The target is UPF0122 protein GXZ70_07480 from Eubacteriales.

Target sequence: MFQKMIEINMLYDFYGQLLTARQKEILKLYYEDNFSVSEIAEAFSISRQAVHDTIKKAEKALREYESKLGLVQKFEATEEVIAAIDLEINRLIKENSQNERLKEGLQKIKSIIDQINE

Starting antibody Fv, numbered sequentially along each chain: VH: QVQLPESGPRLVKPSETLSLTCSVSGEPIISYRNSWTWIRQHPGKGLEWIGNIFYRDKTLYSPSLKTRLTISIDTSKNQFYLRLNSATAADTAVYYCARRYSEYVGYTGRYIYSVVWGQGTTVTVSS VL: DIVMTQSPLSLPVTPGEPASISCRSSQSLVDINDDIDLDWYLQKPGQSPQLLIYLASFRSSGVPDRFSGSGSGTYFTLKISRVEAEDVGVYYCMQTFQPPYTFGQGTKVEIK

The two are predicted to dock like this:
């Protein structure tokens, strides 16, 4: 389950709002709140099989959204590139502290990059 | 190559806060595919899972420690932290940080899973 | 909490011979996707633990193929087809089915 928690947490963050309200609620109880299938079934007054089917359908939907849209993959790739650029800019600022025009330009670029995460 | 050195005080007095830092090198700490984990090993005993922090500060704590435990992340320093309040002798252990990586491969329906451990740091809780 | 019980707790071996370690869970580790949520770790003397097997049967990257894992819902086995001197240490099973994630007591493997 833990390996799946990492995946589902990632997908739910991007695509959870595309799920039905019931799917969102049951998936959150199962993966975030660690309720058992039996506990969720009791809370919703439905069968264990209905809870099971709801979770599996929600997982499939989240994976289908990512397979078609690729937003998580693109975000991860972008974050890696931005982090690498940020490290290089910080290094250049430190190594060129005597060049005020270059330092100011690099700090402006860093400020623009920092806005991407806001 | 990812490395995870742990740091912090080796001796903690009872009732004080146990605070540890895990410094992540070799990759940015921001990653949806990673969970940043604390695990401890008691003297002469086995391993005990403490908790995890996921991307966007989602946490999962061991229920026995939850009321005293905080795990946090500082992305600008590329570090994550353990705070355990009201320390007792039972908290004496070797503390490890770990990166747990998971990737679902849609073509195969399989997970690629790996765990990188820090070298461990010994914390003694004693007067 | 899920209790994990390992057997044996101590396993003296001769290099070149097979070895087998068992782990039993107090409840089923079969998850909603029919995967068995069990890991195996090796802690060599003076080192941090390292992942050997995940989801009961998949080898982690770089783990030699002499290591294999198998299991059912509550009973799991780690096998070493030919023990080597570098395989000494303490082996732990860990359930990853539900929090708190729990480890077995460990099995100390040592050369006779």
């Amino acid at each position: 389950m833990f390996q799946k928690m990492i995946e589902i947490n990632m997908l739910y963050d991007f695509y959870g709002q595309l799920l039905t309200a019931r799917q969102k609620e049951i998936l959150k109880l199962y993966y975030e709140d660690n309720f058992s299938v039996s506990e969720i079934a009791e809370a919703f007054s439905i069968s264990r099989q209905a809870v099971h089917d709801t979770i599996k359908k929600a997982e499939k939907a989240l994976r289908e959204y990512e397979s078609k849209l690729g937003l998580v993959q693109k975000f991860e790739a972008t974050e890696e590139v931005i982090a690498a650029i940020d490290l290089e800019i910080n290094r250049l600022i430190k190594e060129n502290s005597q060049n005020e025009r270059l330092k100011e330009g690099l700090q402006k670029i860093k400020s623009i990059i920092d806005q991407i995460n806001e | 190559q990812v490395q995870l050195p742990e740091s912090g005080p080796r001796l903690v007095k009872p009732s004080e806060t146990l605070s540890l830092t895990c410094s992540v090198s070799g990759e940015p700490i921001i990653s949806y595919r990673n969970s940043w984990t604390w695990i401890r090993q008691h003297p002469g005993k086995g391993l005990e899972w403490i908790g995890n922090i996921f991307y966007r500060d989602k946490t999962l704590y061991s229920p026995s420690l939850k009321t005293r435990l905080t795990i946090s992340i500082d992305t600008s320093k590329n570090q994550f932290y353990l705070r355990l309040n009201s320390a007792t002798a039972a908290d004496t252990a070797v503390y490890y940080c770990a990166r747990r990586y998971s990737e679902y491969v849609g073509y195969t329906g399989r997970y690629i899973y790996s765990v990188v451990w820090g070298q461990g740091t010994t914390v003694t809780v004693s007067s | 909490d899920i209790v994990m019980t390992q057997s044996p707790l101590s396993l003296p071996v001769t290099p070149g011979e097979p070895a087998s370690i068992s782990c039993r869970s107090s409840q089923s580790l079969v998850d909603i996707n029919d995967d068995i949520d069990l890991d195996w770790y090796l802690q060599k003397p003076g080192q941090s633990p390292q992942l050997l097997i995940y989801l009961a049967s998949f080898r982690s990257s770089g783990v030699p193929d002499r290591f294999s894992g198998s299991g059912s819902g509550t009973y799991f086995t780690l096998k070493i087809s030919r023990v080597e001197a570098e395989d000494v240490g303490v082996y732990y099973c860990m359930q990853t089915f539900q929090p708190p994630y729990t480890f077995g007591q460990g099995t100390k493997v040592e050369i006779k």

All structures and binding effects here are computed predictions, and nothing has been measured.

## Round 1: VH 104

VH Y104 lies against target E7 and R63. What does Y104→E do?

Predicted binding is about the same, so the starting design remains the running best. The glutamate forms a salt bridge with R63 but sits near the like-charged E7, and the two effects may cancel.

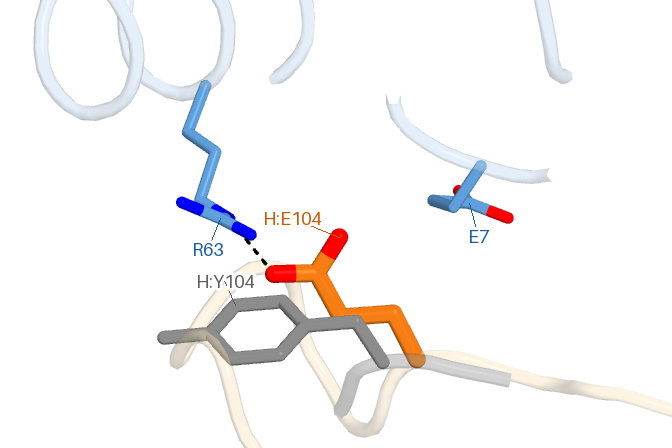
VH Y104→E beside target E7 and R63, with the old side chain gray, the new one orange and target residues blue. Each close-up shows one of several predicted models, with close polar atoms joined by dashes; the text follows the consensus of the predictions, so the two can differ.

## Round 2: VH 32, 33 and 54

VH Y32 touches target M10, F14, F75 and E76 and hydrogen-bonds to D13. VH R33 pairs with target E76, and VH F54 meets target F2, M5 and I6. How does VH Y32→R/R33→L/F54→Y fare?

It is expected to be a weaker binder and is dropped. R32 takes over the E76 salt bridge, L33 makes a backbone hydrogen bond to target Q3, and Y54 keeps F2 and I6. Losing the hydrophobic contacts at 32 may hurt, though no mutation is isolated.

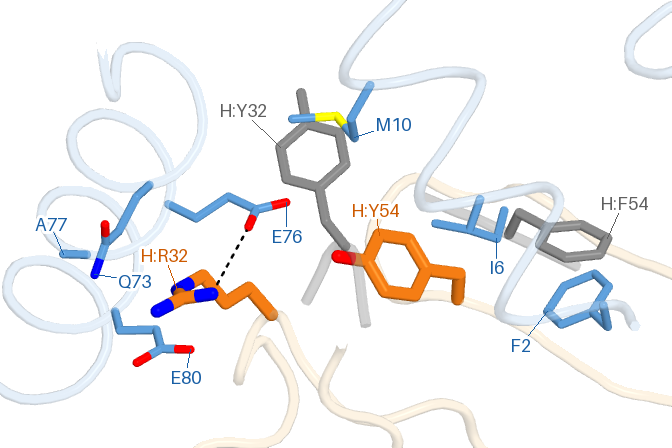
VH Y32→R and F54→Y with target residues including F2, I6, M10 and E76.

## Round 3: VL 37

VL D37 hydrogen-bonds to the backbone of target M1 and forms a salt bridge with target K4. What follows from D37→Y?

The design is expected to be a stronger binder and becomes the running best. Tyrosine rests against M1, which also gains contacts with VL D31 and F97. Enclosing the methionine plausibly outweighs the lost salt bridge, since other VL aspartates lie near K4.

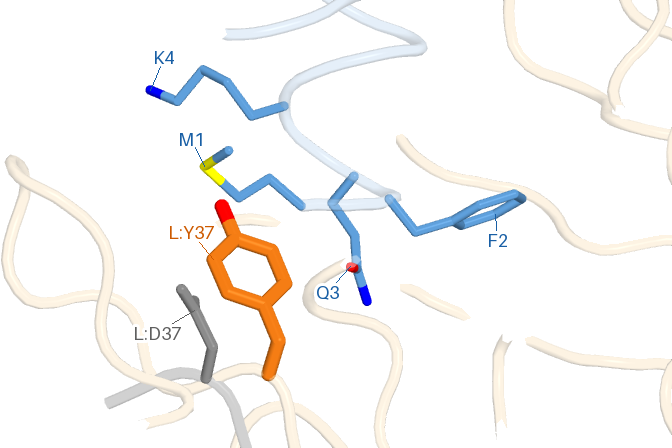
VL D37→Y beside target M1, F2, Q3 and K4.

## Round 4: VH 30

VH I30 grazes target E79. Does I30→V matter?

No real change in affinity is predicted, and isoleucine stays. Valine grazes E79 too, so the missing methyl group probably contributed little.

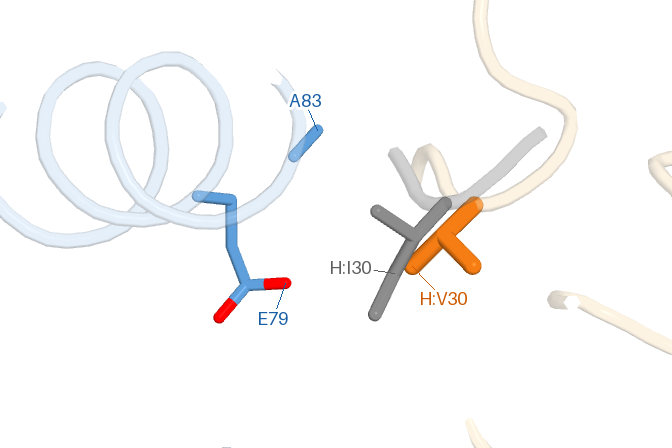
VH I30→V near target E79 and A83.

## Round 5: VH 28, 54 and 101

VH P28 touches target A83, VH F54 covers target F2, M5 and I6, and VH Y101 has no lasting contact. What comes of VH P28→Y/F54→Y/Y101→R?

A stronger binder is expected, and all three mutations join VL Y37 in the running best. Y28 spreads along a target helix over E80, A83, A84 and L87. Y54 meets target F2, Q3 and I6, while R101 only brushes Q3 and E76. The broader contact at 28 is an attractive explanation, but the credit cannot be divided.

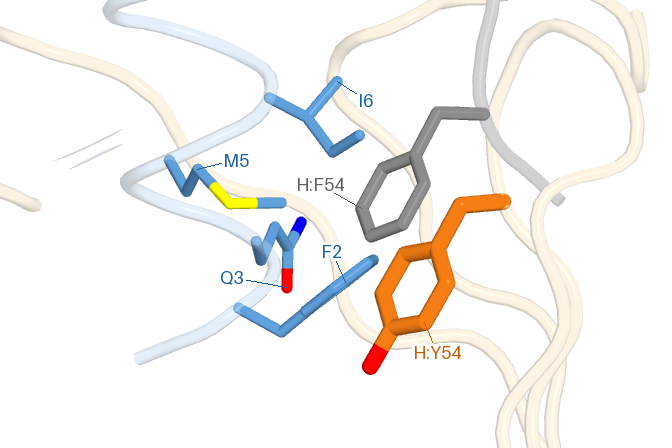
VH F54→Y beside target F2, Q3, M5 and I6.

## Round 6: VH 106

VH G106, in CDR-H3, makes no persistent contact. What is the effect of G106→Y?

Expected binding holds level, so glycine is kept. The ring reaches target R63, E64 and S67, but covering this polar patch may gain no more than it costs in displaced water.

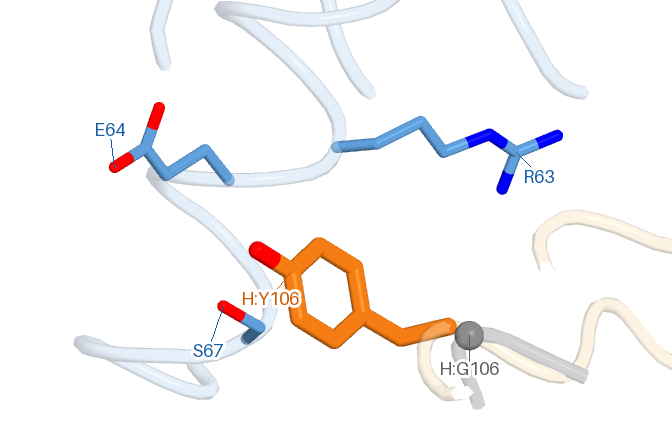
VH G106→Y with target R63, E64 and S67.

## Round 7: VH 33, 35 and 104

VH R33 pairs with target E76 and bonds to target Q3 through its backbone. VH S35 also hydrogen-bonds to Q3, and VH Y104 leans on target R63. How does VH R33→N/S35→P/Y104→I compare?

It is expected to be a much weaker binder and is discarded. N33 keeps the backbone bond but loses the salt bridge, P35 touches Q3 without a hydrogen bond, and I104 hardly reaches target E7 and R63. These losses may add up, and proline may also strain CDR-H1.

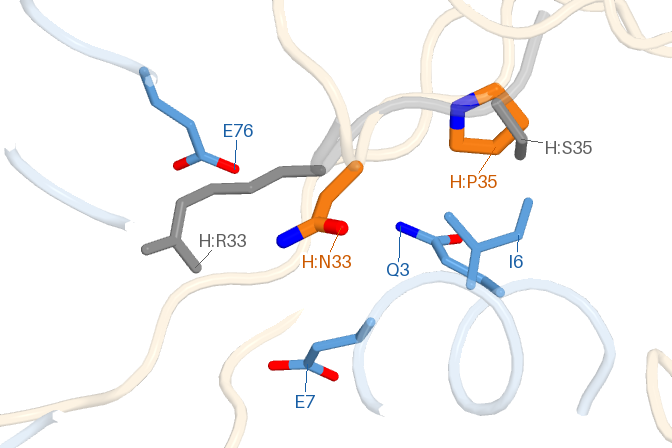
VH R33→N and S35→P with target Q3, I6, E7 and E76.

## Round 8: VH 54

VH Y54 sits against target F2, Q3 and I6. What happens with Y54→H?

The prediction is a weaker binder, so tyrosine remains. Histidine retains F2 and I6 but loses Q3. Its smaller, more polar ring probably suits this largely hydrophobic patch less well.

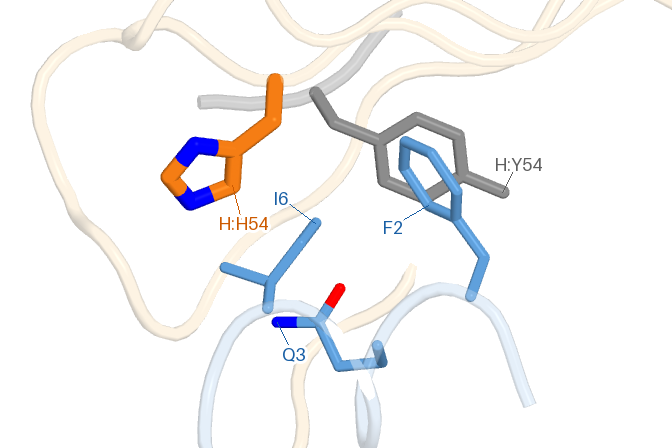
VH Y54→H beside target F2, Q3 and I6.

## Round 9: VH 110

VH R110 has no steady partner on the target. What does the charge reversal R110→E bring?

Binding is expected to be similar, and the running best stands. Glutamate finds no partner either, which likely explains the tolerance, although hydrogen bonds to target Q3 rearrange elsewhere.

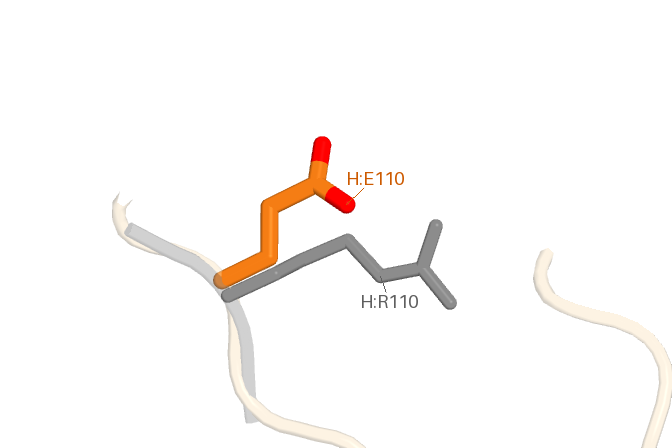
VH R110→E, with no target residue close enough to draw.

## Round 10: VH 28, 57 and 101

VH Y28 spans target E80, A83, A84 and L87. VH D57 has no stable contact, and VH R101 skims target Q3 and E76. Where does VH Y28→F/D57→G/R101→G lead?

A far weaker binder is expected, and none of the mutations is kept. The antibody shifts on the target, with F28 holding only A83 and G101 just reaching I6. The lost hydroxyl or loops loosened by glycine could be responsible, and this round cannot separate them.

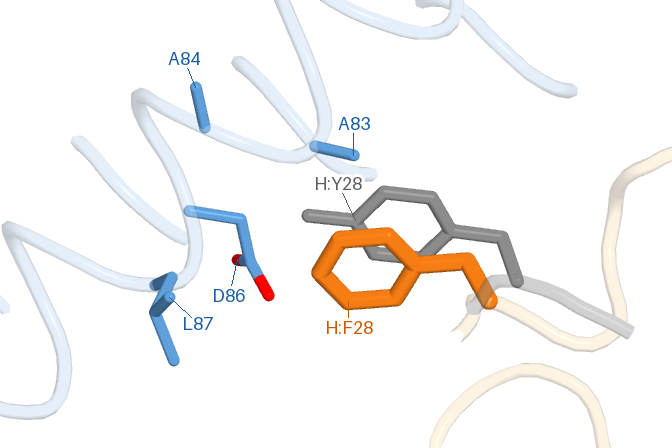
VH Y28→F near target A83, A84, D86 and L87, with the old binder laid onto the new pose.

## Round 11: VH 31

VH S31 hydrogen-bonds to target E76. How does S31→T, which adds a methyl group, turn out?

This design is expected to be a weaker binder, so serine stays. Threonine makes no steady contact, while VH Y28 loses target E80 and VH Y32 loses target E7 and V72. The branched side chain may unsettle the whole loop.

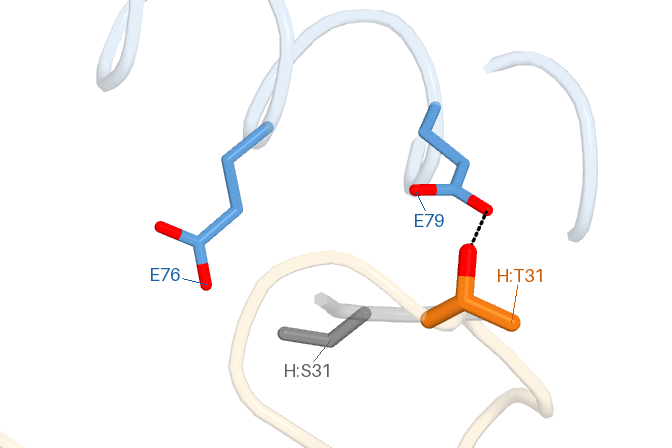
VH S31→T near target E76 and E79.

## Round 12: VH 32, VL 31 and VL 32

VH Y32 now contacts target E7, M10, V72 and E76. VL D31 pairs with target K4, and VL I32 nestles against target Y30, H52 and I55. What results from VH Y32→L with VL D31→S/I32→Y?

The combination is expected to be a much weaker binder and is set aside. The binding position shifts, and VH L32 meets target M10, F75 and E76. VL S31 loses the salt bridge, although VL Y32 adds hydrogen bonds to target K4, Y31 and E59. Those gains apparently fail to offset the disruption, whichever mutation causes it.

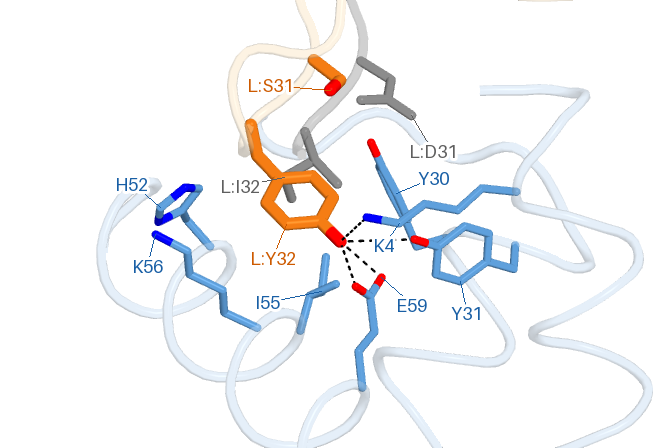
VL I32→Y and D31→S with target residues including K4, Y30, Y31, H52 and E59.

## Round 13: VH 32

What does VH Y32→V do alone, in place of the ring that meets target E7, M10, V72 and E76?

A weaker binder is predicted, and tyrosine is retained. Valine touches target M10, F75, E76 and E79 but misses E7 and V72. Neighbouring VH residues 28, 31 and 33 also lose contacts, suggesting that the ring helps position CDR-H1.

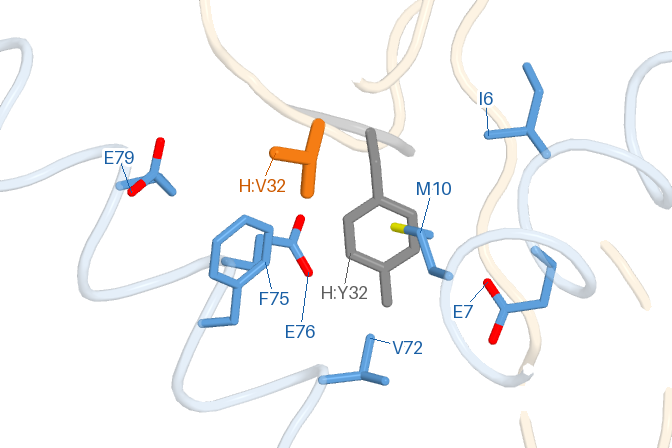
VH Y32→V among target residues including E7, M10, V72, F75 and E76.

## Round 14: VH 32 again

How does the longer, flexible side chain of VH Y32→M fare at the same site?

It too is expected to be a weaker binder than the running best, which stands. Methionine reaches target M10, F75 and E76, again without E7 or V72, and the same neighbours lose contacts. Hydrophobicity alone seems unable to replace tyrosine's shape and hydroxyl.

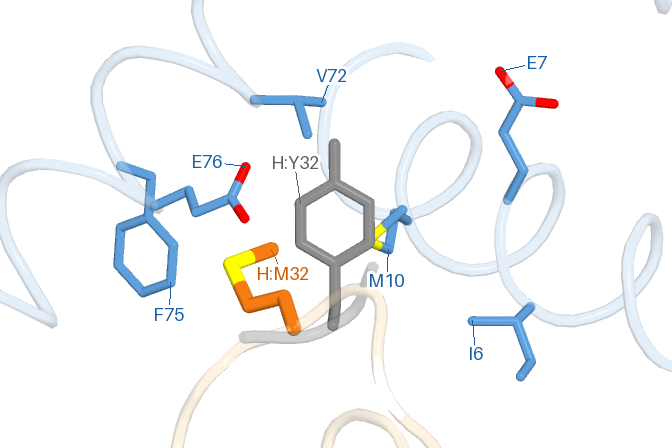
VH Y32→M among target residues including E7, M10, V72, F75 and E76.

## Round 15: VL 96

VL T96 shares a backbone-to-backbone hydrogen bond with target M1. What does T96→I change?

Predicted affinity hardly moves, and threonine stays. Isoleucine makes the same bond, so the side chain probably matters little.

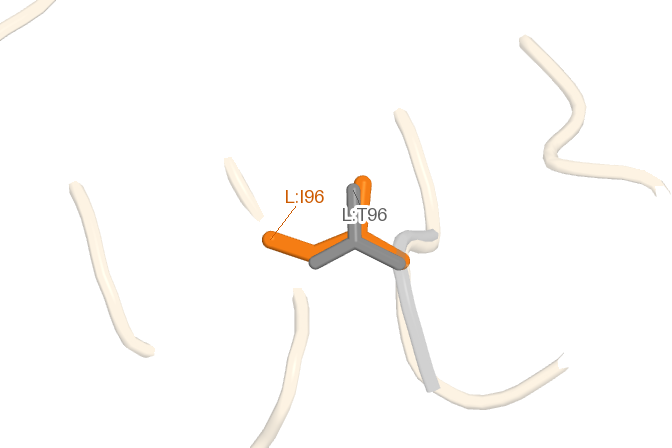
VL T96→I, with no target residue close enough to draw.

## Round 16: VH 56

VH R56 forms a salt bridge with target D13. What is the outcome of R56→L?

Expected binding is about equal, leaving the running best in place. Leucine makes no lasting contact, and the VH S31 bond to target E76 also disappears. Neither interaction seems essential, so the setback in round 11 probably reflects more than that one bond.

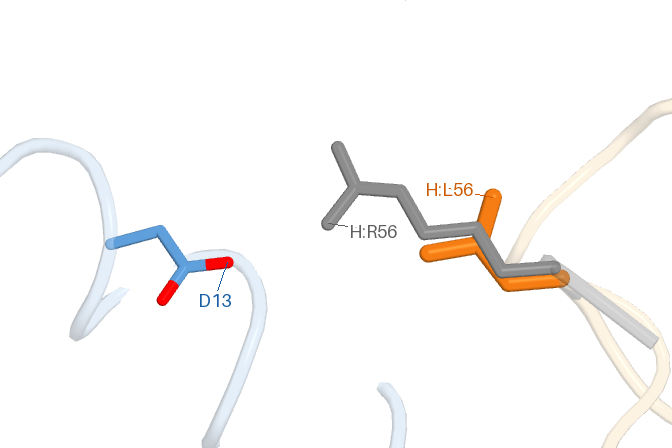
VH R56→L near target D13.

## What the predictions favor

The overall best carries VL D37→Y and VH P28→Y/F54→Y/Y101→R. It is expected to be a far stronger binder than the starting design, and its interface is modelled with confidence.

Final sequence: VH: QVQLPESGPRLVKPSETLSLTCSVSGEYIISYRNSWTWIRQHPGKGLEWIGNIYYRDKTLYSPSLKTRLTISIDTSKNQFYLRLNSATAADTAVYYCARRRSEYVGYTGRYIYSVVWGQGTTVTVSS VL: DIVMTQSPLSLPVTPGEPASISCRSSQSLVDINDDIYLDWYLQKPGQSPQLLIYLASFRSSGVPDRFSGSGSGTYFTLKISRVEAEDVGVYYCMQTFQPPYTFGQGTKVEIK

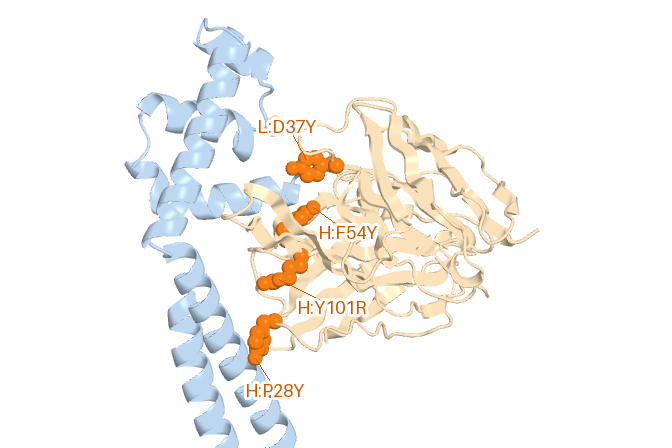
The final complex, with the target pale blue, the binder pale orange and side chains that differ from the start as orange spheres.

The predictions favor aromatic side chains around the target's N-terminus: tyrosine at VL 37 against M1, and tyrosine over histidine at VH 54 against F2, Q3 and I6. On the target's helices they favor tyrosine at VH 32 across E7, M10, V72 and E76, beside a small serine at VH 31. Tyrosine at VH 28 covers target E80 to L87, though it was only tested alongside other mutations.

Also changed only in groups, and sensible to keep, are VH R33 for target E76, VH S35 for Q3, VL D31 for K4, and VL I32 for Y30, H52 and I55. The substitutions tried alone at VH 30, 56, 104, 106 and 110 and VL 96 make little predicted difference. The changes to avoid are non-aromatic replacements at VH 32, branching at VH 31 and, less certainly, new proline or glycine in the VH loops.